The target is a response regulatory domain-containing protein: MTMHPPATVLVVEDEAFLLFAIADELREAGFDVLEATNADQAIRFLEARQDIAILFTDIDMPGSMDGLRLSAAVRDRWPPIKIIITSGKRQPAQDAMPSGGVFLPKPYAPVTVAATIHGLLAWRTPAVKDR

The starting binder is an antibody Fv: VH: EVQLVESGGGLVQPGGSLRLSCAASGFKFSYFAMNWVRQAPGKGLEWVGQINVTPLGGTTHYAESVKGRFTISRDDSKNSLYLQMNSLKTEDTAVYYCARTDEHTPLIAYWGQGTTVTVSS VL: DIVMTQTPLSLSVTPGQPASISCKSSQSVVDDNGNTLFNWVLQKPGQSPQRLIYEGSNRDSGVPDRFSGSGSGTDFTLKISRVEAEDVGVYYCMQGYDDYTFGQGTKLEIK

Predicted complex (target, then binder):
Amino acid sequence: MTMHPPATVLVVEDEAFLLFAIADELREAGFDVLEATNADQAIRFLEARQDIAILFTDIDMPGSMDGLRLSAAVRDRWPPIKIIITSGKRQPAQDAMPSGGVFLPKPYAPVTVAATIHGLLAWRTPAVKDR
Amino acid sequence: EVQLVESGGGLVQPGGSLRLSCAASGFKFSYFAMNWVRQAPGKGLEWVGQINVTPLGGTTHYAESVKGRFTISRDDSKNSLYLQMNSLKTEDTAVYYCARTDEHTPLIAYWGQGTTVTVSS
Amino acid sequence: DIVMTQTPLSLSVTPGQPASISCKSSQSVVDDNGNTLFNWVLQKPGQSPQRLIYEGSNRDSGVPDRFSGSGSGTDFTLKISRVEAEDVGVYYCMQGYDDYTFGQGTKLEIK
Repeated sequence: MTMHPPATVLVVEDEAFLLFAIADELREAGFDVLEATNADQAIRFLEARQDIAILFTDIDMPGSMDGLRLSAAVRDRWPPIKIIITSGKRQPAQDAMPSGGVFLPKPYAPVTVAATIHGLLAWRTPAVKDR
Repeated sequence: EVQLVESGGGLVQPGGSLRLSCAASGFKFSYFAMNWVRQAPGKGLEWVGQINVTPLGGTTHYAESVKGRFTISRDDSKNSLYLQMNSLKTEDTAVYYCARTDEHTPLIAYWGQGTTVTVSS
Repeated sequence: DIVMTQTPLSLSVTPGQPASISCKSSQSVVDDNGNTLFNWVLQKPGQSPQRLIYEGSNRDSGVPDRFSGSGSGTDFTLKISRVEAEDVGVYYCMQGYDDYTFGQGTKLEIK
């Protein structure tokens, strides 16, 4: 039993079945989950909440920006937030990835996402070691 | 209930090698970074090193006093953490603890029972 | 390395009296998310270490309310309002902001 308040994960995924499946798994892993289907909705959460610790976003999504542009905006405007990017396509070039961001290729196991989040939250590295 | 049980300690001569194990139960081992912490006889606690979760490459980080001599590994299928200790020195004599991080911070939340390593000629 | 300075290193207390232990870090241990990466750890005689207070001020499960942690940034205090015989042991502060370092420990004894 933990006394610690749950960390909040913002999940951005436009496919409803995938969004439900990952959100359900992350909630069972003990996280508080905010669900967004596009970048505009994700930005609204980020502007309204002070407690988001993790962004988990798909790259390939419709709307005003894709997940790479969203993740760059988050790195710039909310630098403490840890960023996980997923896609069914090849991993972006390193210079296109947000600093300290992690790529998980699709298909991913939801258990792998939960482990990645725990690892990001539990590992504190100086900027020199982040690379 | 979180349980961490270390084993593999014993008496070894300087320059020798020893491998410690930590059996984990009561939680999803693959979710957590794991640590080794040691305590020399009559002394305080000293962090030895950490291994991160496998999806982040299982990267390791060590205290300067053990770099190049100790290697941390994990086997998520066996819920096990390992410490390979090479080129042992008398200064490595200690009780070695397996330790798990908190769910949402890097702080240590759970400690094992410890296993004793004695390096003596 | 972040240096953790504990005072006093030894404390002898009459049962029922209060006790106070101080720990000062050489730099802030608050992370980018505002988490205070500081614990108090108790090692009772013959036992392994156990977390007592997490994130500066939160009692771990099963810890009596006579224990309280306070402070922020670099200065932390553990207080025991009424010391009991079962409280004997060595109290360590620790930080988890940059790797892990521990204070030297404060040995609490009953007078």

The site centres on the target helix spanning V111 to A122, the following loop residues W123 and R124, and loops around H4 and P80. The heavy chain covers the helix and W123, while the light chain reaches H4, P80 and R124. Binder residues are marked heavy or light and numbered sequentially along each chain; unmarked residues are the target's. All structures and outcomes here are computed, and none is measured.

## Trial 1

Problem: Does a variant with heavy N52V, light D32E and light Y54L retain, exceed or fall short of the starting design's binding?

Solution: It is predicted to fall short. Originally, heavy N52 rests against W123, light D32 grazes P80, and light Y54 hydrogen-bonds to the backbone of M3 and H4. Leucine cannot make those bonds, but the variant has no reliable pose, and no single mutation can be blamed.

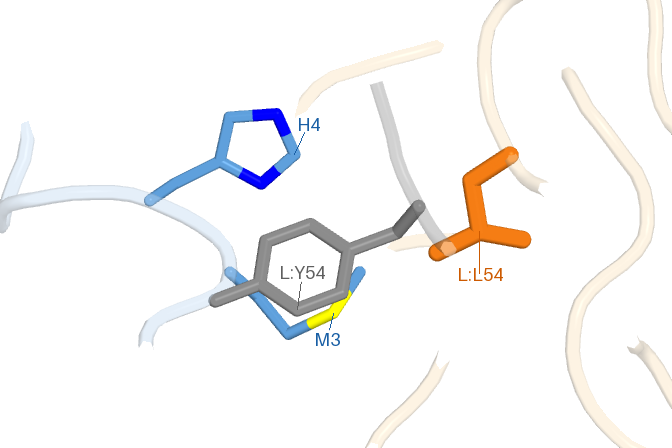
Light Y54L is shown near M3 and H4, with the old side chain gray, the new one orange and target residues blue. These views use one predicted model apiece and draw its polar contacts as dashes; some don't hold up in repeat predictions, and the text doesn't count them.

## Trial 2

Problem: Is heavy L56V good or bad news for binding?

Solution: Bad news: predicted binding suffers. Heavy L56, in CDR-H2, lies against V102, G119 and L120. The variant cannot be placed confidently, but valine may be too short for this hydrophobic patch.

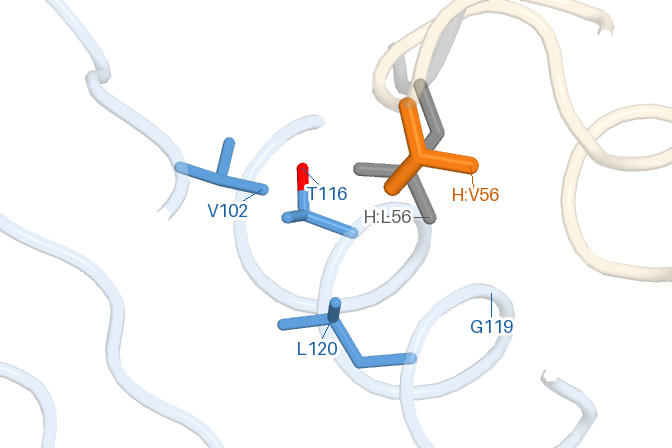
Heavy L56V is shown with V102, T116, G119 and L120.

## Trial 3

Problem: Judge light D32F: does binding drop, climb or hold?

Solution: It drops in the prediction, so the start remains the running best. Light D32, in CDR-L1, only brushes P80. A bulky ring may suit this edge poorly, though no dependable pose shows why.

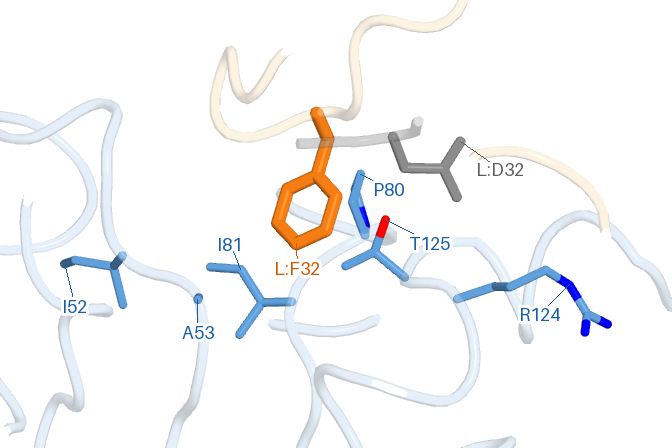
Light D32F is shown with A53, P80, I81 and R124.

## Trial 4

Problem: Make a call on heavy D102N: keep, cut or indifferent?

Solution: Keep; predicted binding improves, giving a new running best. This CDR-H3 residue loses its negative charge and trades a faint contact with H4 for one with A122. Such marginal contacts do not explain the gain.

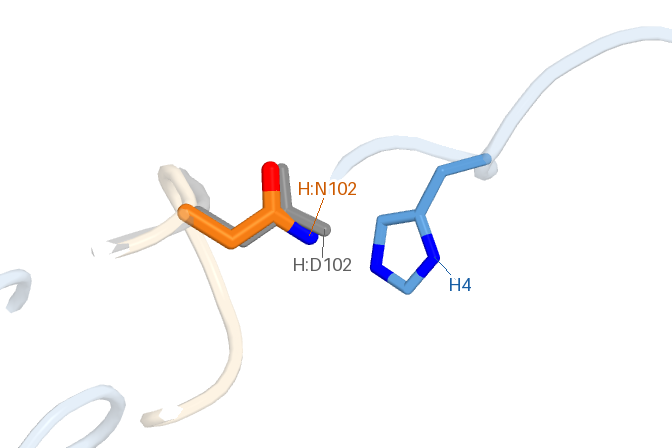
Heavy D102N is shown with H4.

## Trial 5

Problem: Would heavy T105N, light N33F and light G96A together make a stronger or weaker candidate?

Solution: Stronger, by prediction, and all three carry forward. Light N33 skims P80, whereas light F33 settles against both A53 and P80, a nonpolar surface suited to a ring. Heavy 105 adds H4 to its glancing contacts with L121 and A122, light 96 loses its slight touch on R124, and heavy N52 gains contact with G119. The phenylalanine plausibly helps, but its share is not isolated.

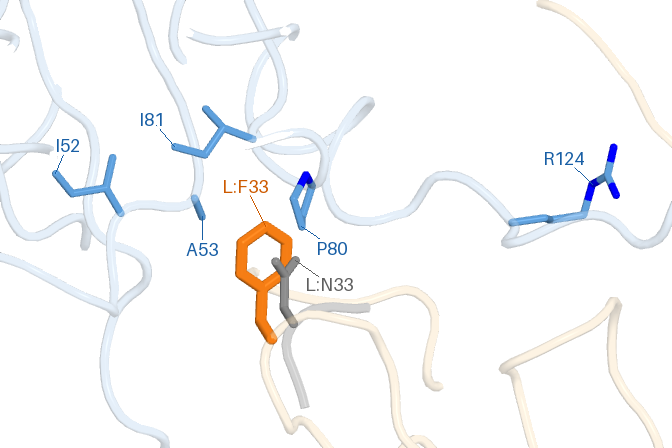
Light N33F is shown with I52, A53, P80 and I81.

## Trial 6

Problem: Determine whether heavy Y31R retains, exceeds or falls short of the running best's binding.

Solution: It retains the predicted binding and is not adopted. Heavy Y31, in CDR-H1, covers V111, A114, A115 and H118. Arginine keeps A114 and A115 and forms a salt bridge with E25, perhaps offsetting the lost packing. Elsewhere, heavy F32 meets H118, and heavy H104 trades packing against H4 for contact with G30.

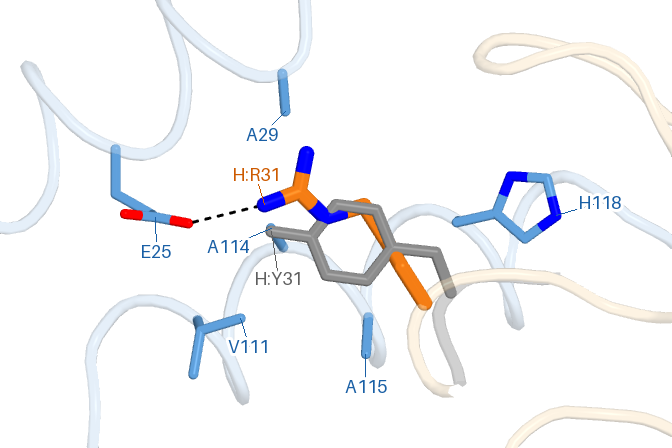
Heavy Y31R is shown with E25, V111, A114, A115 and H118.

## Trial 7

Problem: Is light S61T good or bad news for binding?

Solution: The prediction is neutral news, and serine stays. Neither side chain holds a lasting target contact from this CDR-L2 position.

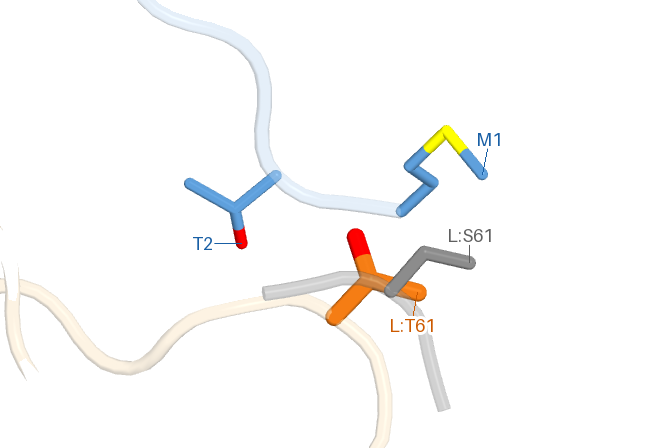
Light S61T is shown with M1 and T2.

## Trial 8

Problem: Judge heavy A33V: does binding drop, climb or hold?

Solution: Predicted binding climbs sharply, and the mutation joins the running best. Heavy A33, in CDR-H1, scarcely reaches A122, while valine presses against both A122 and W123. Its two extra methyl groups probably fill a hydrophobic gap where the helix ends. The gain comes despite heavy N52 losing contact with G119.

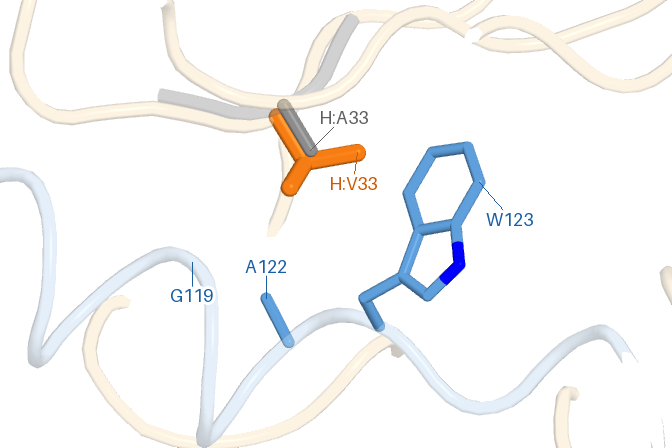
Heavy A33V is shown with G119, A122 and W123.

## Trial 9

Problem: Make a call on heavy N102D: keep, cut or indifferent?

Solution: Indifferent; computed binding is flat, so asparagine stays. Heavy N102 now has no stable contact, whereas aspartate touches and hydrogen-bonds to H4. Heavy H104 gains contacts with A7 and L121, while heavy E103 loses packing against H118. Asparagine's advantage in trial 4 apparently depends on the surrounding design.

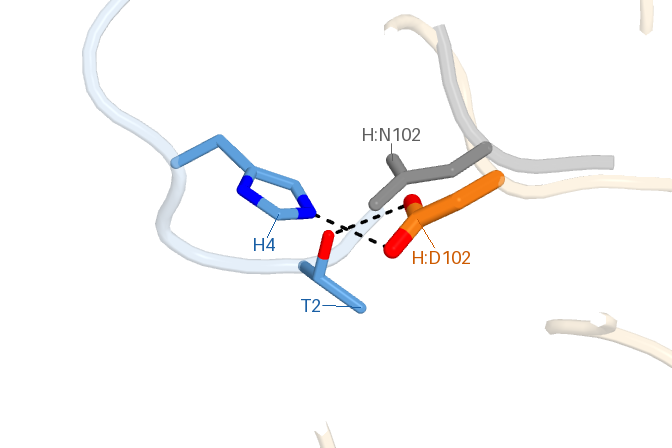
Heavy N102D is shown with T2 and H4.

## Trial 10

Problem: Would light N35K make a stronger or weaker candidate?

Solution: Neither; it is predicted to be equivalent and is set aside. This CDR-L1 position makes no persistent contact before or after, so the added charge probably finds no target partner.

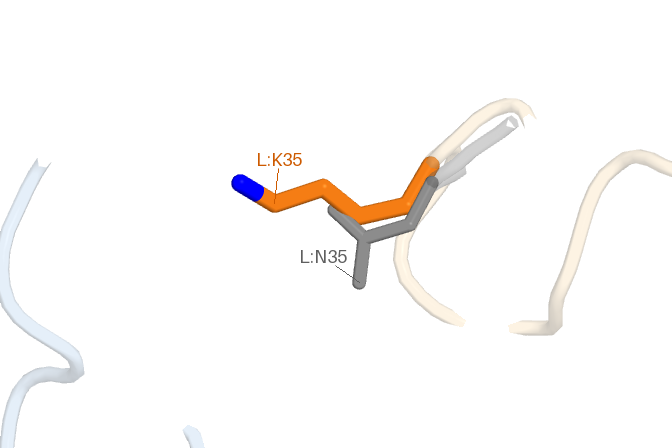
Light N35K is shown with no target residue close enough to draw.

## Trial 11

Problem: Determine whether light F33M retains, exceeds or falls short of the running best's binding.

Solution: It retains the modelled binding, and phenylalanine stays. Light F33 now contacts A53, P80 and I81, and methionine keeps the first two. A flexible hydrophobic side chain seems to serve as well as a ring.

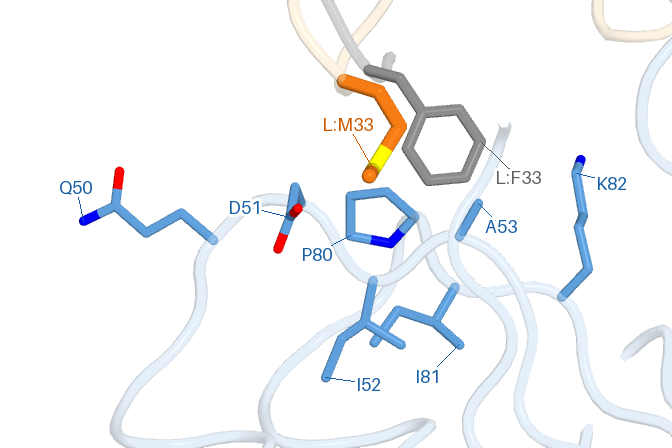
Light F33M is shown with A53, P80 and I81.

## Trial 12

Problem: Is heavy Q50Y good or bad news for binding?

Solution: Very bad news: predicted binding suffers greatly, and the mutation is rejected. Heavy Q50, in the framework, sits against W123. Tyrosine keeps that contact and adds a hydrogen bond, but heavy V33, heavy N52 and heavy H61 all lose their hold on W123. The larger ring likely displaces the tryptophan from its pocket, a cost one hydrogen bond cannot repay.

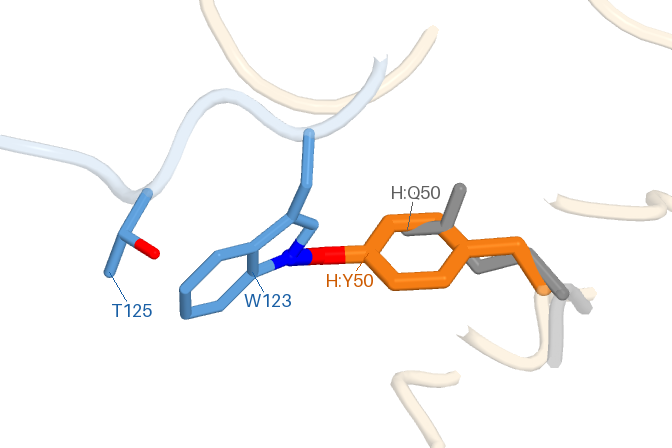
Heavy Q50Y is shown with W123 and T125.

## Trial 13

Problem: Judge light S61T, now alongside heavy V33: does binding drop, climb or hold?

Solution: Predicted binding holds steady, and serine again stays. As before, neither residue engages the target consistently.

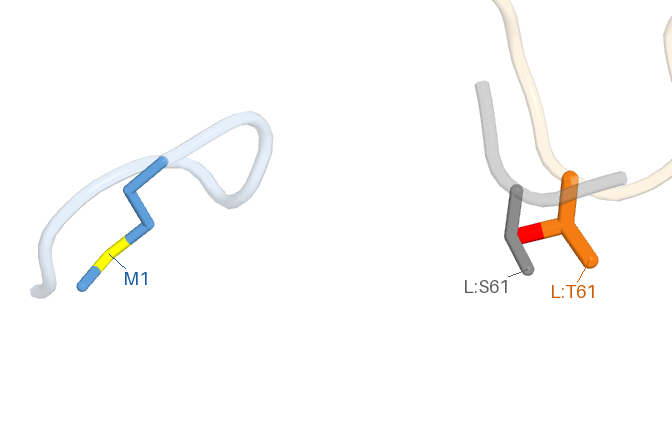
Light S61T is shown with M1.

## Trial 14

Problem: Make a call on heavy T101F: keep, cut or indifferent?

Solution: Cut; expected binding worsens severely. Heavy T101, in CDR-H3, fits against A122. The variant yields no trustworthy pose, but a reasonable inference is that phenylalanine is too large for this spot on the helix.

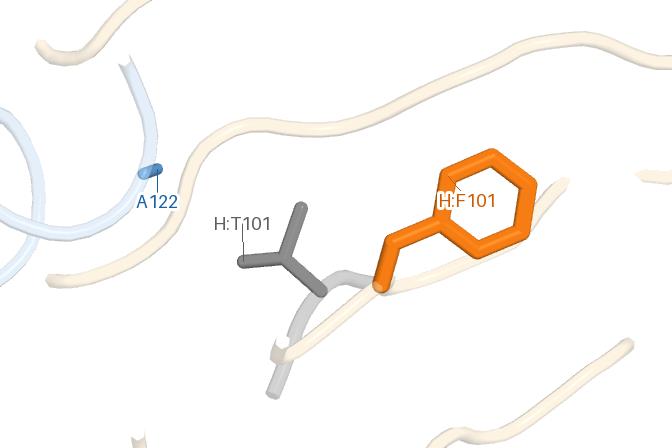
Heavy T101F is shown with A122.

## Trial 15

Problem: Would heavy F32Y, heavy E103Y and light D99E together make a stronger or weaker candidate?

Solution: Weaker, by prediction, so none carries forward. Heavy 103 keeps both its backbone hydrogen bond and its packing with H118, while heavy 32 and light 99 lack firm target contacts either way. The contacts neither explain the loss nor single out a mutation.

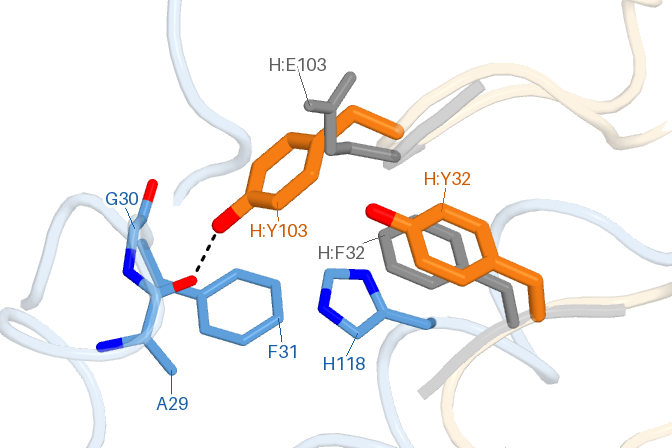
Heavy E103Y and heavy F32Y are shown with target A29, G30, F31 and H118.

## Trial 16

Problem: Determine whether heavy Y31F retains, exceeds or falls short of the running best's binding.

Solution: It retains the predicted binding, and tyrosine stays. Both rings cover V111, A114, A115 and H118, suggesting that the hydroxyl contributes little.

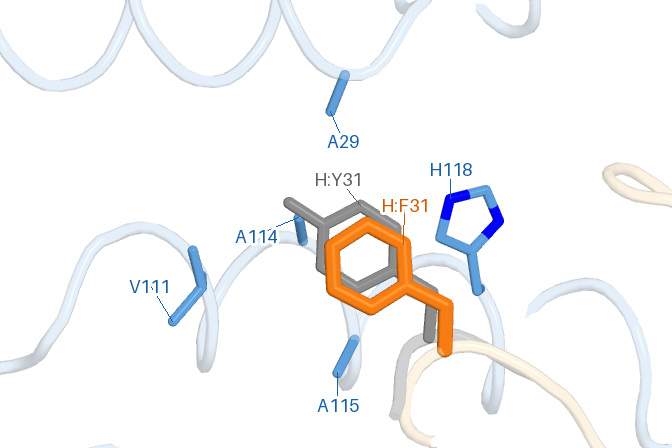
Heavy Y31F is shown with V111, A114, A115 and H118.

## What the predictions favor

The overall best comes from trial 8 and is predicted to bind far better than the start. It carries heavy A33V, heavy D102N, heavy T105N, light N33F and light G96A.

Its sequence is: VH: EVQLVESGGGLVQPGGSLRLSCAASGFKFSYFVMNWVRQAPGKGLEWVGQINVTPLGGTTHYAESVKGRFTISRDDSKNSLYLQMNSLKTEDTAVYYCARTNEHNPLIAYWGQGTTVTVSS VL: DIVMTQTPLSLSVTPGQPASISCKSSQSVVDDFGNTLFNWVLQKPGQSPQRLIYEGSNRDSGVPDRFSGSGSGTDFTLKISRVEAEDVGVYYCMQAYDDYTFGQGTKLEIK

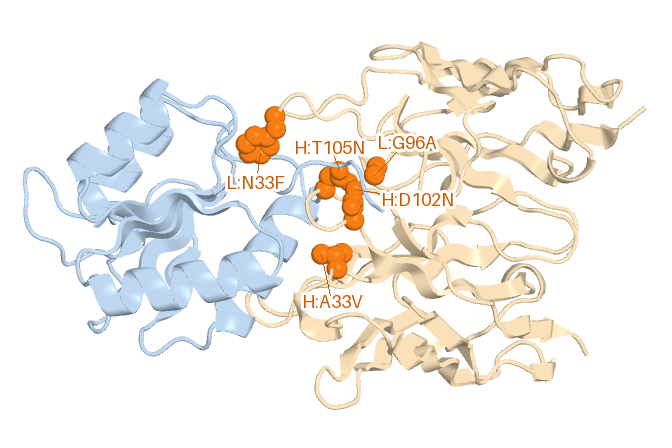
The whole final complex is shown with the target pale blue, the binder pale orange and side chains that differ from the start as orange spheres.

The predictions favor a close fit around A122 and W123. Valine at heavy 33 gives the clearest gain and joins heavy Q50, heavy N52 and heavy H61 around the tryptophan, while compact heavy T101 meets A122. Along the helix, heavy 56 favors leucine over valine, and heavy 31 accepts tyrosine, phenylalanine or arginine.

At the flanks, a sizeable hydrophobic side chain at light 33, either phenylalanine or methionine, suits A53 and P80. Modelled hydrogen bonds link heavy H104 and light E55 to H4, with backbone bonds joining heavy E103 to H118 and light Y97 to R124, though no trial tests these alone.

The predictions argue against bulky rings at heavy 50, heavy 101 and light 32, and show nothing gained from the mutations at light 35 and light 61. Above all, they discourage trading the shared packing around W123 for a single hydrogen bond.